# Shaping a nanobody against a phosphohistidine phosphatase

The target is a phosphohistidine phosphatase from *Pleomorphomonas*. The site is a patch of helices and neighbouring loops, and the binder is a 113-residue nanobody.

Target sequence: MPRLFILRHAKSPPAISGQKDFDRPLSERGRAAAPVIGRYMADEGYLPDLVLCSPSARTRETFDGVKPFLPERVAVDYVRELYEASLGAMLKVIVTHAEAAERLLVVGHNPSVHRLATTLPEDGDPAELARLGAKFPTASLAVIEFSRTWSEIEPGDGRLIAFVTPADLGGPAGD

Starting nanobody: QVQLQESGGGLVQAGGSLRLSCAASGNTFRNFFFGWYRQAPGKEREFVAAIIKSGRAGYADSVKGRFTISRDNAKNTVYLQMNSLKPEDTAVYYCASGVNFYWGQGTQVTVSS

A model of the two together, with the target as the first chain:
């Protein structure tokens, strides 16, 4: 059964004058939060066989913090379309790149990853679905399972398995 | 696309009851979860109640036993029955769905002591 792991990049400082958004790095709090989520993924067995990551500095740095807790040889694709993706663009990236993968990690940006995380599941713990709907903080992880193939997935086809923030795990709060 | 319209708010004395309605239009009402949220002045928006397609519901601890969420698929409507209201329940109440998670104007509930 396909599993989708949705990770929003960790906290990034405000842009400074002359800095391109694409190049904004993680803050010190963001660097501390990423391994907290990575450890959680390993402890729960939420281990991707493919990673699709936005190529921006903050998403790459977030994945760098998570990666030590994942299988050493996990395939990683940096997909530019994820950087400023609409929901539709994200779904297309998933369908196009997932192929034989069963467990897919997407590392991206709000609002698109939040919209992806709220649109796909309709089943799960009602309180967790509602909490996810209200906010998807930096370095938050959503885990969604489907009974359909990647190419067949439509809004409302998933079941929310887990939604966790770094704060839930005793890590630094995101925003 | 699902469009949501909240109604049923008002002024009520402590211990009283209100029923909020969330009318949904658009496709596939039955395939999505729905939630009620509230925001008091100067506070963050908080979860109140949610209901999934199967009809299973969840509640915030602060309202459990006093509030009941339900859905009427024939009317494309989600309800929040609020009993034993307290001044602490005073807030703007919002309805939202997983597909079109956006915040409208909401409906004001004011509970006087």
């Amino acid at each position: 059964m396909p599993r989708l792991f949705i990770l929003r990049h960790a906290k990034s400082p405000p842009a400074i004058s002359g800095q391109k958004d694409f190049d904004r790095p993680l803050s010190e709090r963001g660097r501390a939060a990423a391994p907290v989520i990575g450890r959680y993924m390993a402890d729960e067995g939420y281990l991707p066989d493919l990673v699709l990551c936005s190529p921006s500095a903050r998403t790459r740095e977030t994945f760098d913090g998570v990666k030590p807790f994942l299988p050493e040889r996990v395939a990683v694709d940096y997909v530019r379309e994820l950087y400023e993706a609409s929901l539709g663009a994200m779904l297309k990236v998933i369908v196009t790149h997932a192929e034989a993968a069963e467990r897919l990690l997407v590392v991206g940006h709000n609002p698109s990853v939040h919209r992806l995380a709220t649109t796909l599941p309709e089943d799960g713990d009602p309180a967790e679905l509602a909490r996810l709907g209200a906010k998807f903080p930096t370095a938050s992880l959503a885990v969604i399972e489907f009974s359909r193939t990647w190419s067949e997935i439509e809004p409302g086809d998933g079941r929310l398995i887990a939604f966790v923030t770094p704060a839930d795990l005793g890590g630094p709060a995101g925003d | 696309q699902v469009q949501l319209q909240e109604s049923g708010g008002g002024l009520v004395q402590a211990g009283g009851s209100l029923r909020l309605s969330c009318a949904a239009s658009g496709n596939t009402f039955r395939n999505f979860f729905f939630g009620w949220y509230r925001q008091a002045p100067g506070k963050e928006r908080e979860f109140v109640a949610a209901i999934i397609k199967s009809g299973r519901a969840g509640y915030a601890d602060s309202v459990k036993g006093r509030f009941t969420i339900s859905r009427d698929n024939a009317k494309n409507t989600v309800y929040l029955q609020m009993n034993s209201l307290k001044p602490e329940d005073t807030a703007v109440y919002y309805c939202a769905s997983g597909v079109n998670f956006y915040w409208g104007q909401g409906t004001q509930v004011t509970v006087s002591s």

Numbering runs sequentially along each chain, without an antibody scheme. The site covers much of target His114 to Ala134, including the acidic Glu122 and Asp123, plus Pro155 and Gly156.

Every structure and binding effect here comes from computation rather than experiment. Each round mutates the parent sequence, the best nanobody so far.

## Round 1: F32L and G58W

I'd call this pair a heavy loser for predicted binding. In the parent, binder Phe32 rests against target Pro155 and Gly156, while binder Gly58 grazes target Pro126. The mutant cannot be placed reliably, so its contacts offer no explanation.

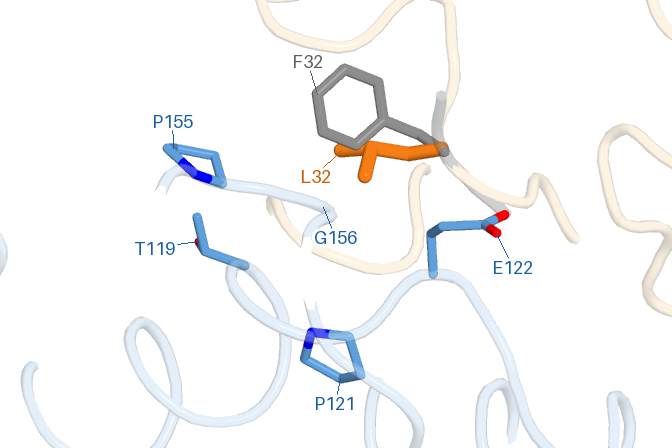
F32L overlaid on the parent's pose near target Pro155 and Gly156, with the old side chain gray, the new orange and target residues blue. Only one of the repeated predictions is pictured each time, with dashes for its possible hydrogen bonds; only those that persist from model to model count as bonds in the text.

## Round 2: F32K and G98F

With these mutations in place, predicted binding is weaker than the parent's. Binder Lys32 loses hold of target Pro155 and Gly156. Binder position 98 trades a backbone hydrogen bond to target Thr118 for packing against Ala130 and Gly133. Either loss could matter.

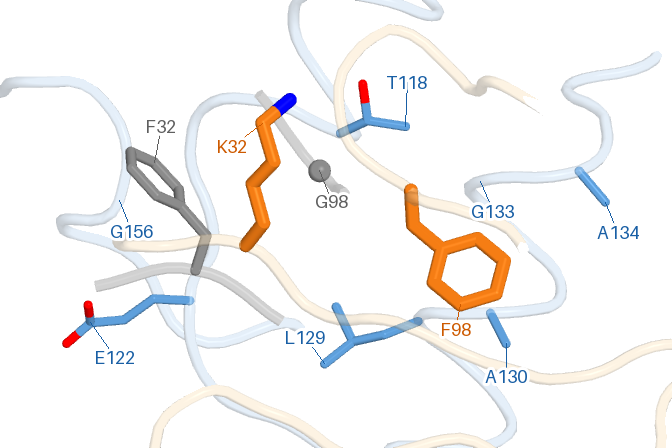
G98F and F32K, with target Thr118, Ala130, Gly133 and Gly156.

## Round 3: N31G and F33H

These mutations seem to diminish predicted affinity sharply, and no dependable pose emerges. Binder Asn31 only skims the target, but Phe33 lies against target Leu129, a greasy neighbour that may suit polar histidine poorly. Glycine could also loosen the binder's CDR1 loop.

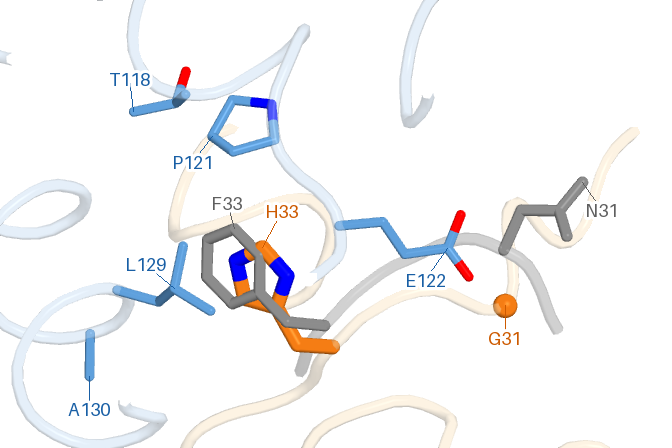
F33H and N31G, with target Glu122 and Leu129.

## Round 4: F33V and A50Y

I'd call this a large setback for predicted binding, with the pose left uncertain. Valine may fall short of target Leu129, while tyrosine may crowd target Pro126, where the binder's small Ala50 sits.

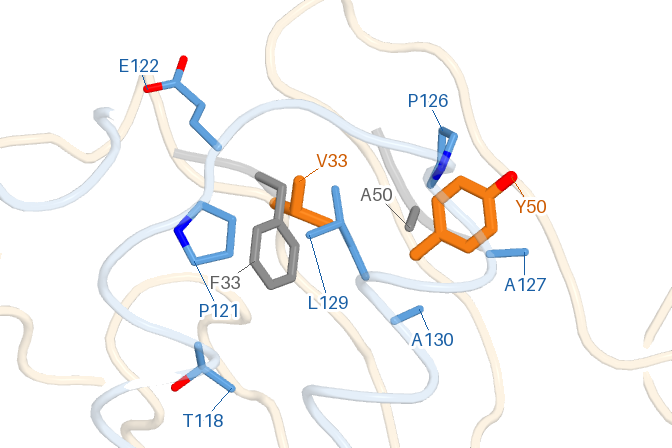
F33V and A50Y, with target Pro126 and Leu129.

## Round 5: N31F and F33Y

With this pair, the target is predicted to be engaged less well. Binder Phe31 finds no lasting partner. Binder Tyr33 touches target Leu129 and Ala130 and hydrogen-bonds to the Leu129 backbone, so the contacts alone don't explain the decline.

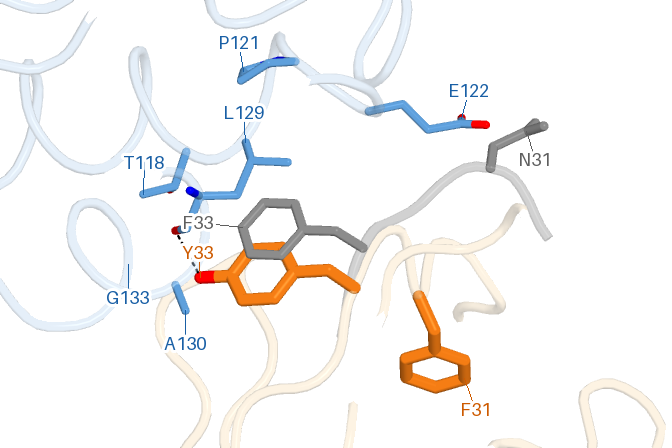
F33Y and N31F, with target Glu122, Leu129 and Ala130.

## Round 6: I52L and G98R

These changes seem to cut predicted affinity steeply. In the parent, binder Ile52 meets target Pro126, and binder Gly98 hydrogen-bonds through its backbone to target Thr118. Altered branching or a bulky arginine might disturb these contacts, but there is no trustworthy pose to check.

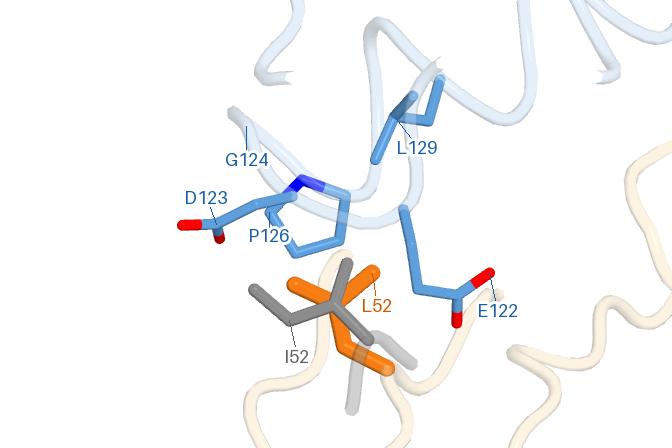
I52L, with target Gly124, Pro126 and Leu129.

## Round 7: N31Y and K53H

I'd call this pair a loser for predicted binding. Neither new side chain holds the target, and binder Lys53's salt bridge to target Glu122 disappears, plausibly because histidine is shorter and mostly uncharged. Binder Tyr37 also leaves target Ala134, and binder Gly98 loses its hydrogen bond.

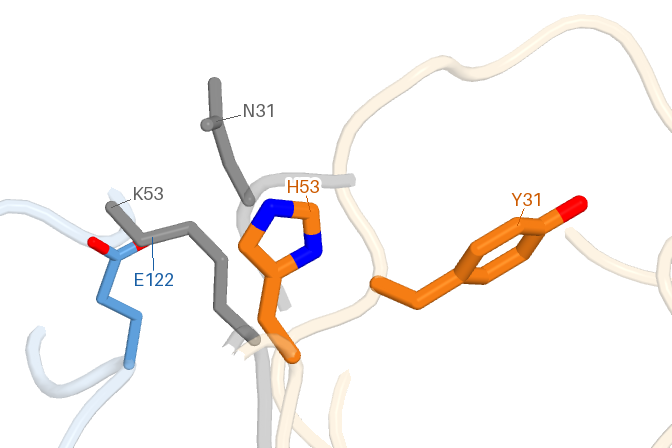
K53H and N31Y, with target Glu122.

## Round 8: N31L and A50W

With these in place, modelled binding is far worse and the pose is unresolved. As in round 4, a large aromatic replaces binder Ala50 beside target Pro126. That suggests limited room, although neither round isolates position 50.

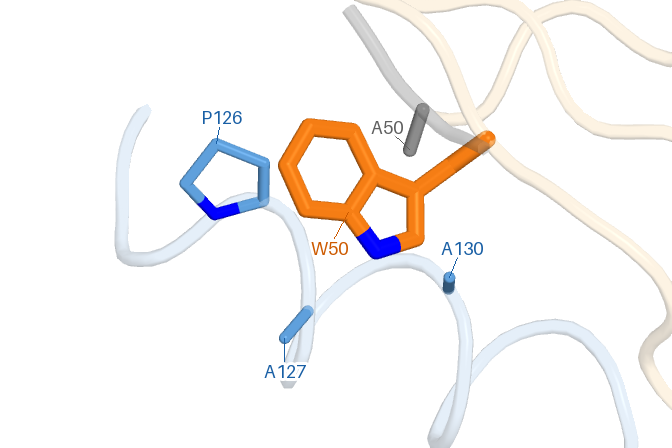
A50W, with target Pro126, Ala127 and Ala130.

## Round 9: F101N

F101N seems to enhance predicted affinity, and it joins the parent sequence. Binder Phe101 lay against target Gly133, whereas Asn101 merely brushes target Thr118 and Thr119.

The gain may come from an accompanying shift in pose. Binder Val99 now meets target Thr118 and Leu129, and binder Phe33 reaches target Ala130. In exchange, binder Phe32 leaves target Pro155 and Gly156, and binder Tyr37 loses its hydrogen bond to the target Ala130 backbone.

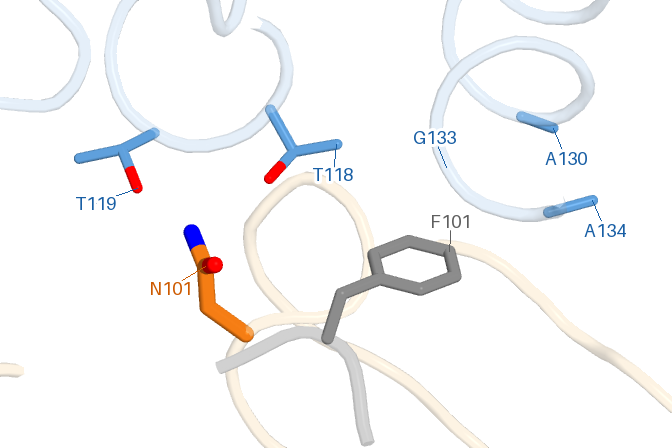
F101N, with target Thr118, Thr119 and Gly133.

## Round 10: N100P

I'd call N100P a major predicted loss, with no reliable pose. Binder Asn100 touches target Gly133 and hydrogen-bonds to its backbone. Proline cannot donate a hydrogen bond and restricts the binder's CDR3 loop, either of which may hurt in this parent.

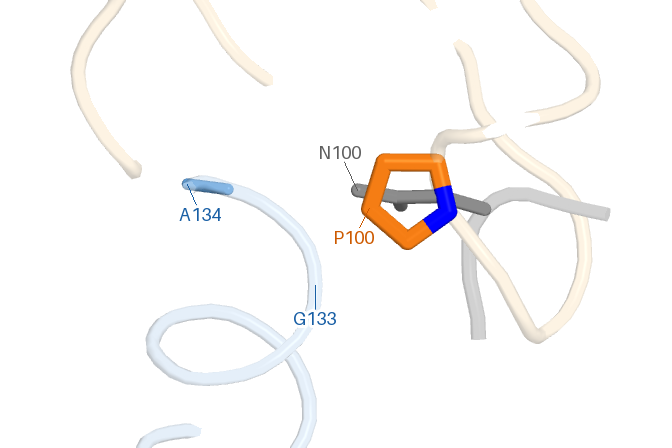
N100P, with target Gly133 and Ala134.

## Round 11: F33L and V99A

With both in place, predicted binding improves, and the pair is carried forward. Binder Leu33 keeps target Leu129, and binder Ala99 keeps target Thr118, so smaller nonpolar side chains appear sufficient. Binder Arg56 regains a salt bridge to target Asp123, a possible source of the improvement, while binder Asn100 loses its hydrogen bond.

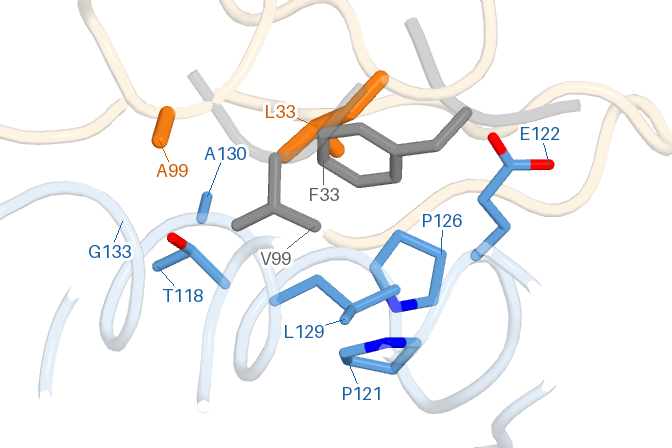
F33L and V99A, with target Thr118 and Leu129.

## Round 12: F32Y

F32Y seems to diminish predicted affinity. Binder Tyr32 keeps phenylalanine's contact with target Glu122, adds packing against Pro121, and hydrogen-bonds to the target backbone at Thr118 and Pro121. These gains don't account for the result, though stripping water from a hydroxyl can cost more than its new bonds repay.

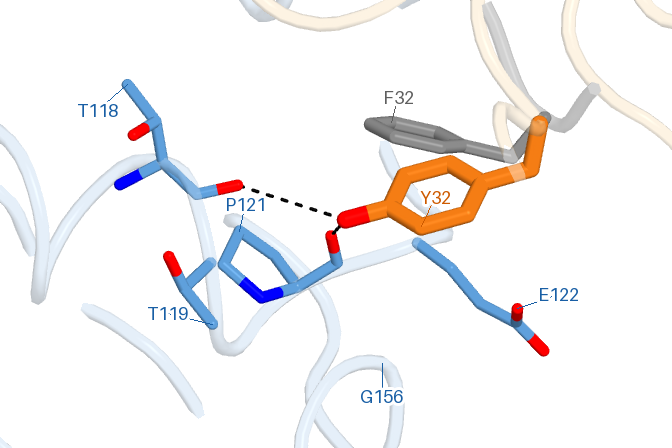
F32Y, with target Thr118, Pro121 and Glu122.

## Round 13: N100P

On this parent, I'd call N100P neutral for predicted binding, and it is not kept. Binder Pro100 settles against target Ala134, which also forms a backbone hydrogen bond with binder Ala99. Unlike in round 10, the asparagine has no hydrogen bond to lose, which may explain the tolerance.

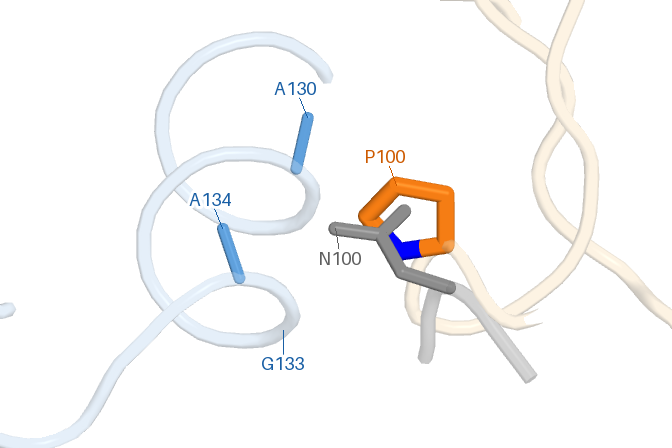
N100P, with target Ala130, Gly133 and Ala134.

## Round 14: N101F

With phenylalanine restored, predicted binding is about level, so the parent stays. Binder Asn101 had no stable partner, while Phe101 covers target Ala130, Gly133 and Ala134 and bonds backbone to backbone with Gly133. Binder Arg30 gains target Glu122, and binder Tyr37 regains target Ala130. Binder Ala99 loses target Thr118, however, perhaps offsetting these gains.

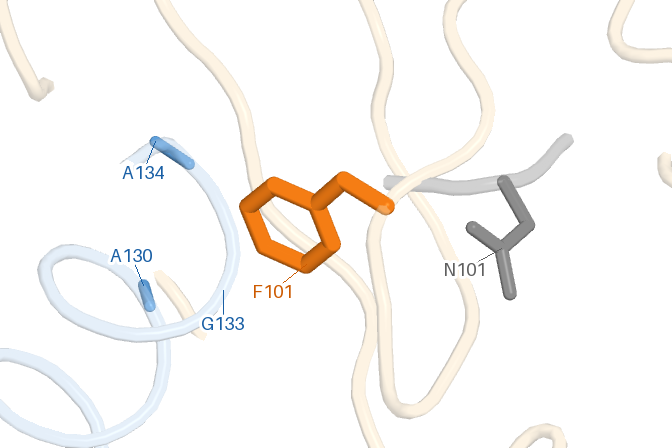
N101F, with target Ala130, Gly133 and Ala134.

## Round 15: N100P and N101F

Together, these seem to enhance predicted affinity greatly, and both enter the parent. Binder Phe101 makes the same contacts as in round 14, but Pro100 now lies against target His114 and Arg115. Binder Tyr37 recovers its hydrogen bond, and binder Trp103 meets target Ala134.

Each mutation was neutral alone on the same parent, so the benefit needs both. Proline may shape CDR3 so that Phe101 can settle without pulling Ala99 off the target.

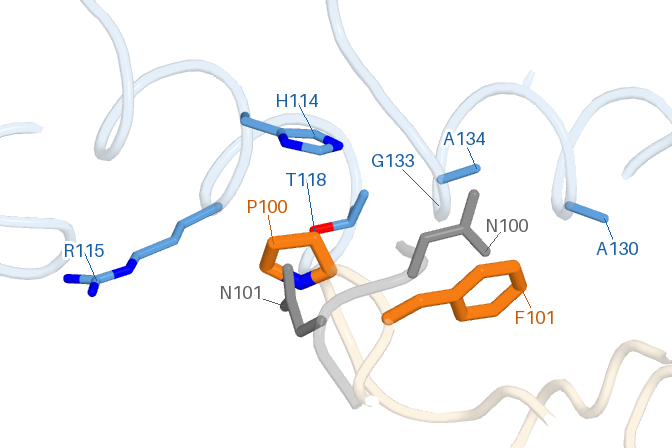
N100P and N101F, with the old binder overlaid on the new pose near target His114, Arg115 and Gly133.

## Round 16: A99I and F101I

I'd call this pair a big loser for predicted binding. Binder Ile99 keeps target Thr118 and adds Gly133, but binder Ile101 gives up target Ala130 and the backbone bond to Gly133. Binder Pro100 and Trp103 lose their packing too, suggesting that one or both branched side chains displace the loop.

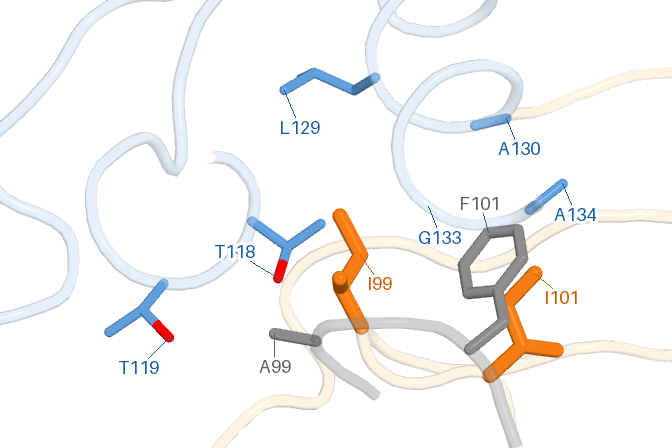
F101I and A99I, with target Thr118, Ala130, Gly133 and Ala134.

## What this target wants

The best design comes from round 15 and is predicted to bind far better than the start. It carries F33L, V99A and N100P, with position 101 back at its original phenylalanine.

Final nanobody: QVQLQESGGGLVQAGGSLRLSCAASGNTFRNFLFGWYRQAPGKEREFVAAIIKSGRAGYADSVKGRFTISRDNAKNTVYLQMNSLKPEDTAVYYCASGAPFYWGQGTQVTVSS

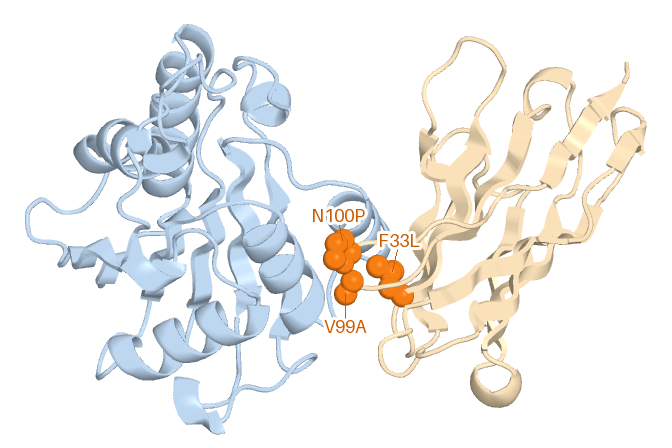
The final complex, with the target pale blue, the binder pale orange and side chains that differ from the start as orange spheres.

The predictions favor a nonpolar CDR3: small Ala99 against target Thr118, rigid Pro100 against target His114 and Arg115, and aromatic Phe101 across target Ala130, Gly133 and Ala134. Those small target residues probably leave room for a flat ring. The binder's framework aromatics Tyr37, Phe47 and Trp103 also contact this helix.

Elsewhere, the favored design sets binder Leu33 against target Leu129 and gathers binder Ala50, Ile52 and Arg56 around target Pro126. Positive charges meet the acidic loop, with binder Arg30 and Arg56 pairing with target Glu122 and Asp123, respectively. Binder position 32 also contacts Glu122, and fares better as phenylalanine than tyrosine.

The predictions argue against large aromatics at binder position 50, polar rings at 33 and isoleucines at both 99 and 101, though all that evidence comes from paired mutations. They favor keeping Pro100 and Phe101 together, as a unit.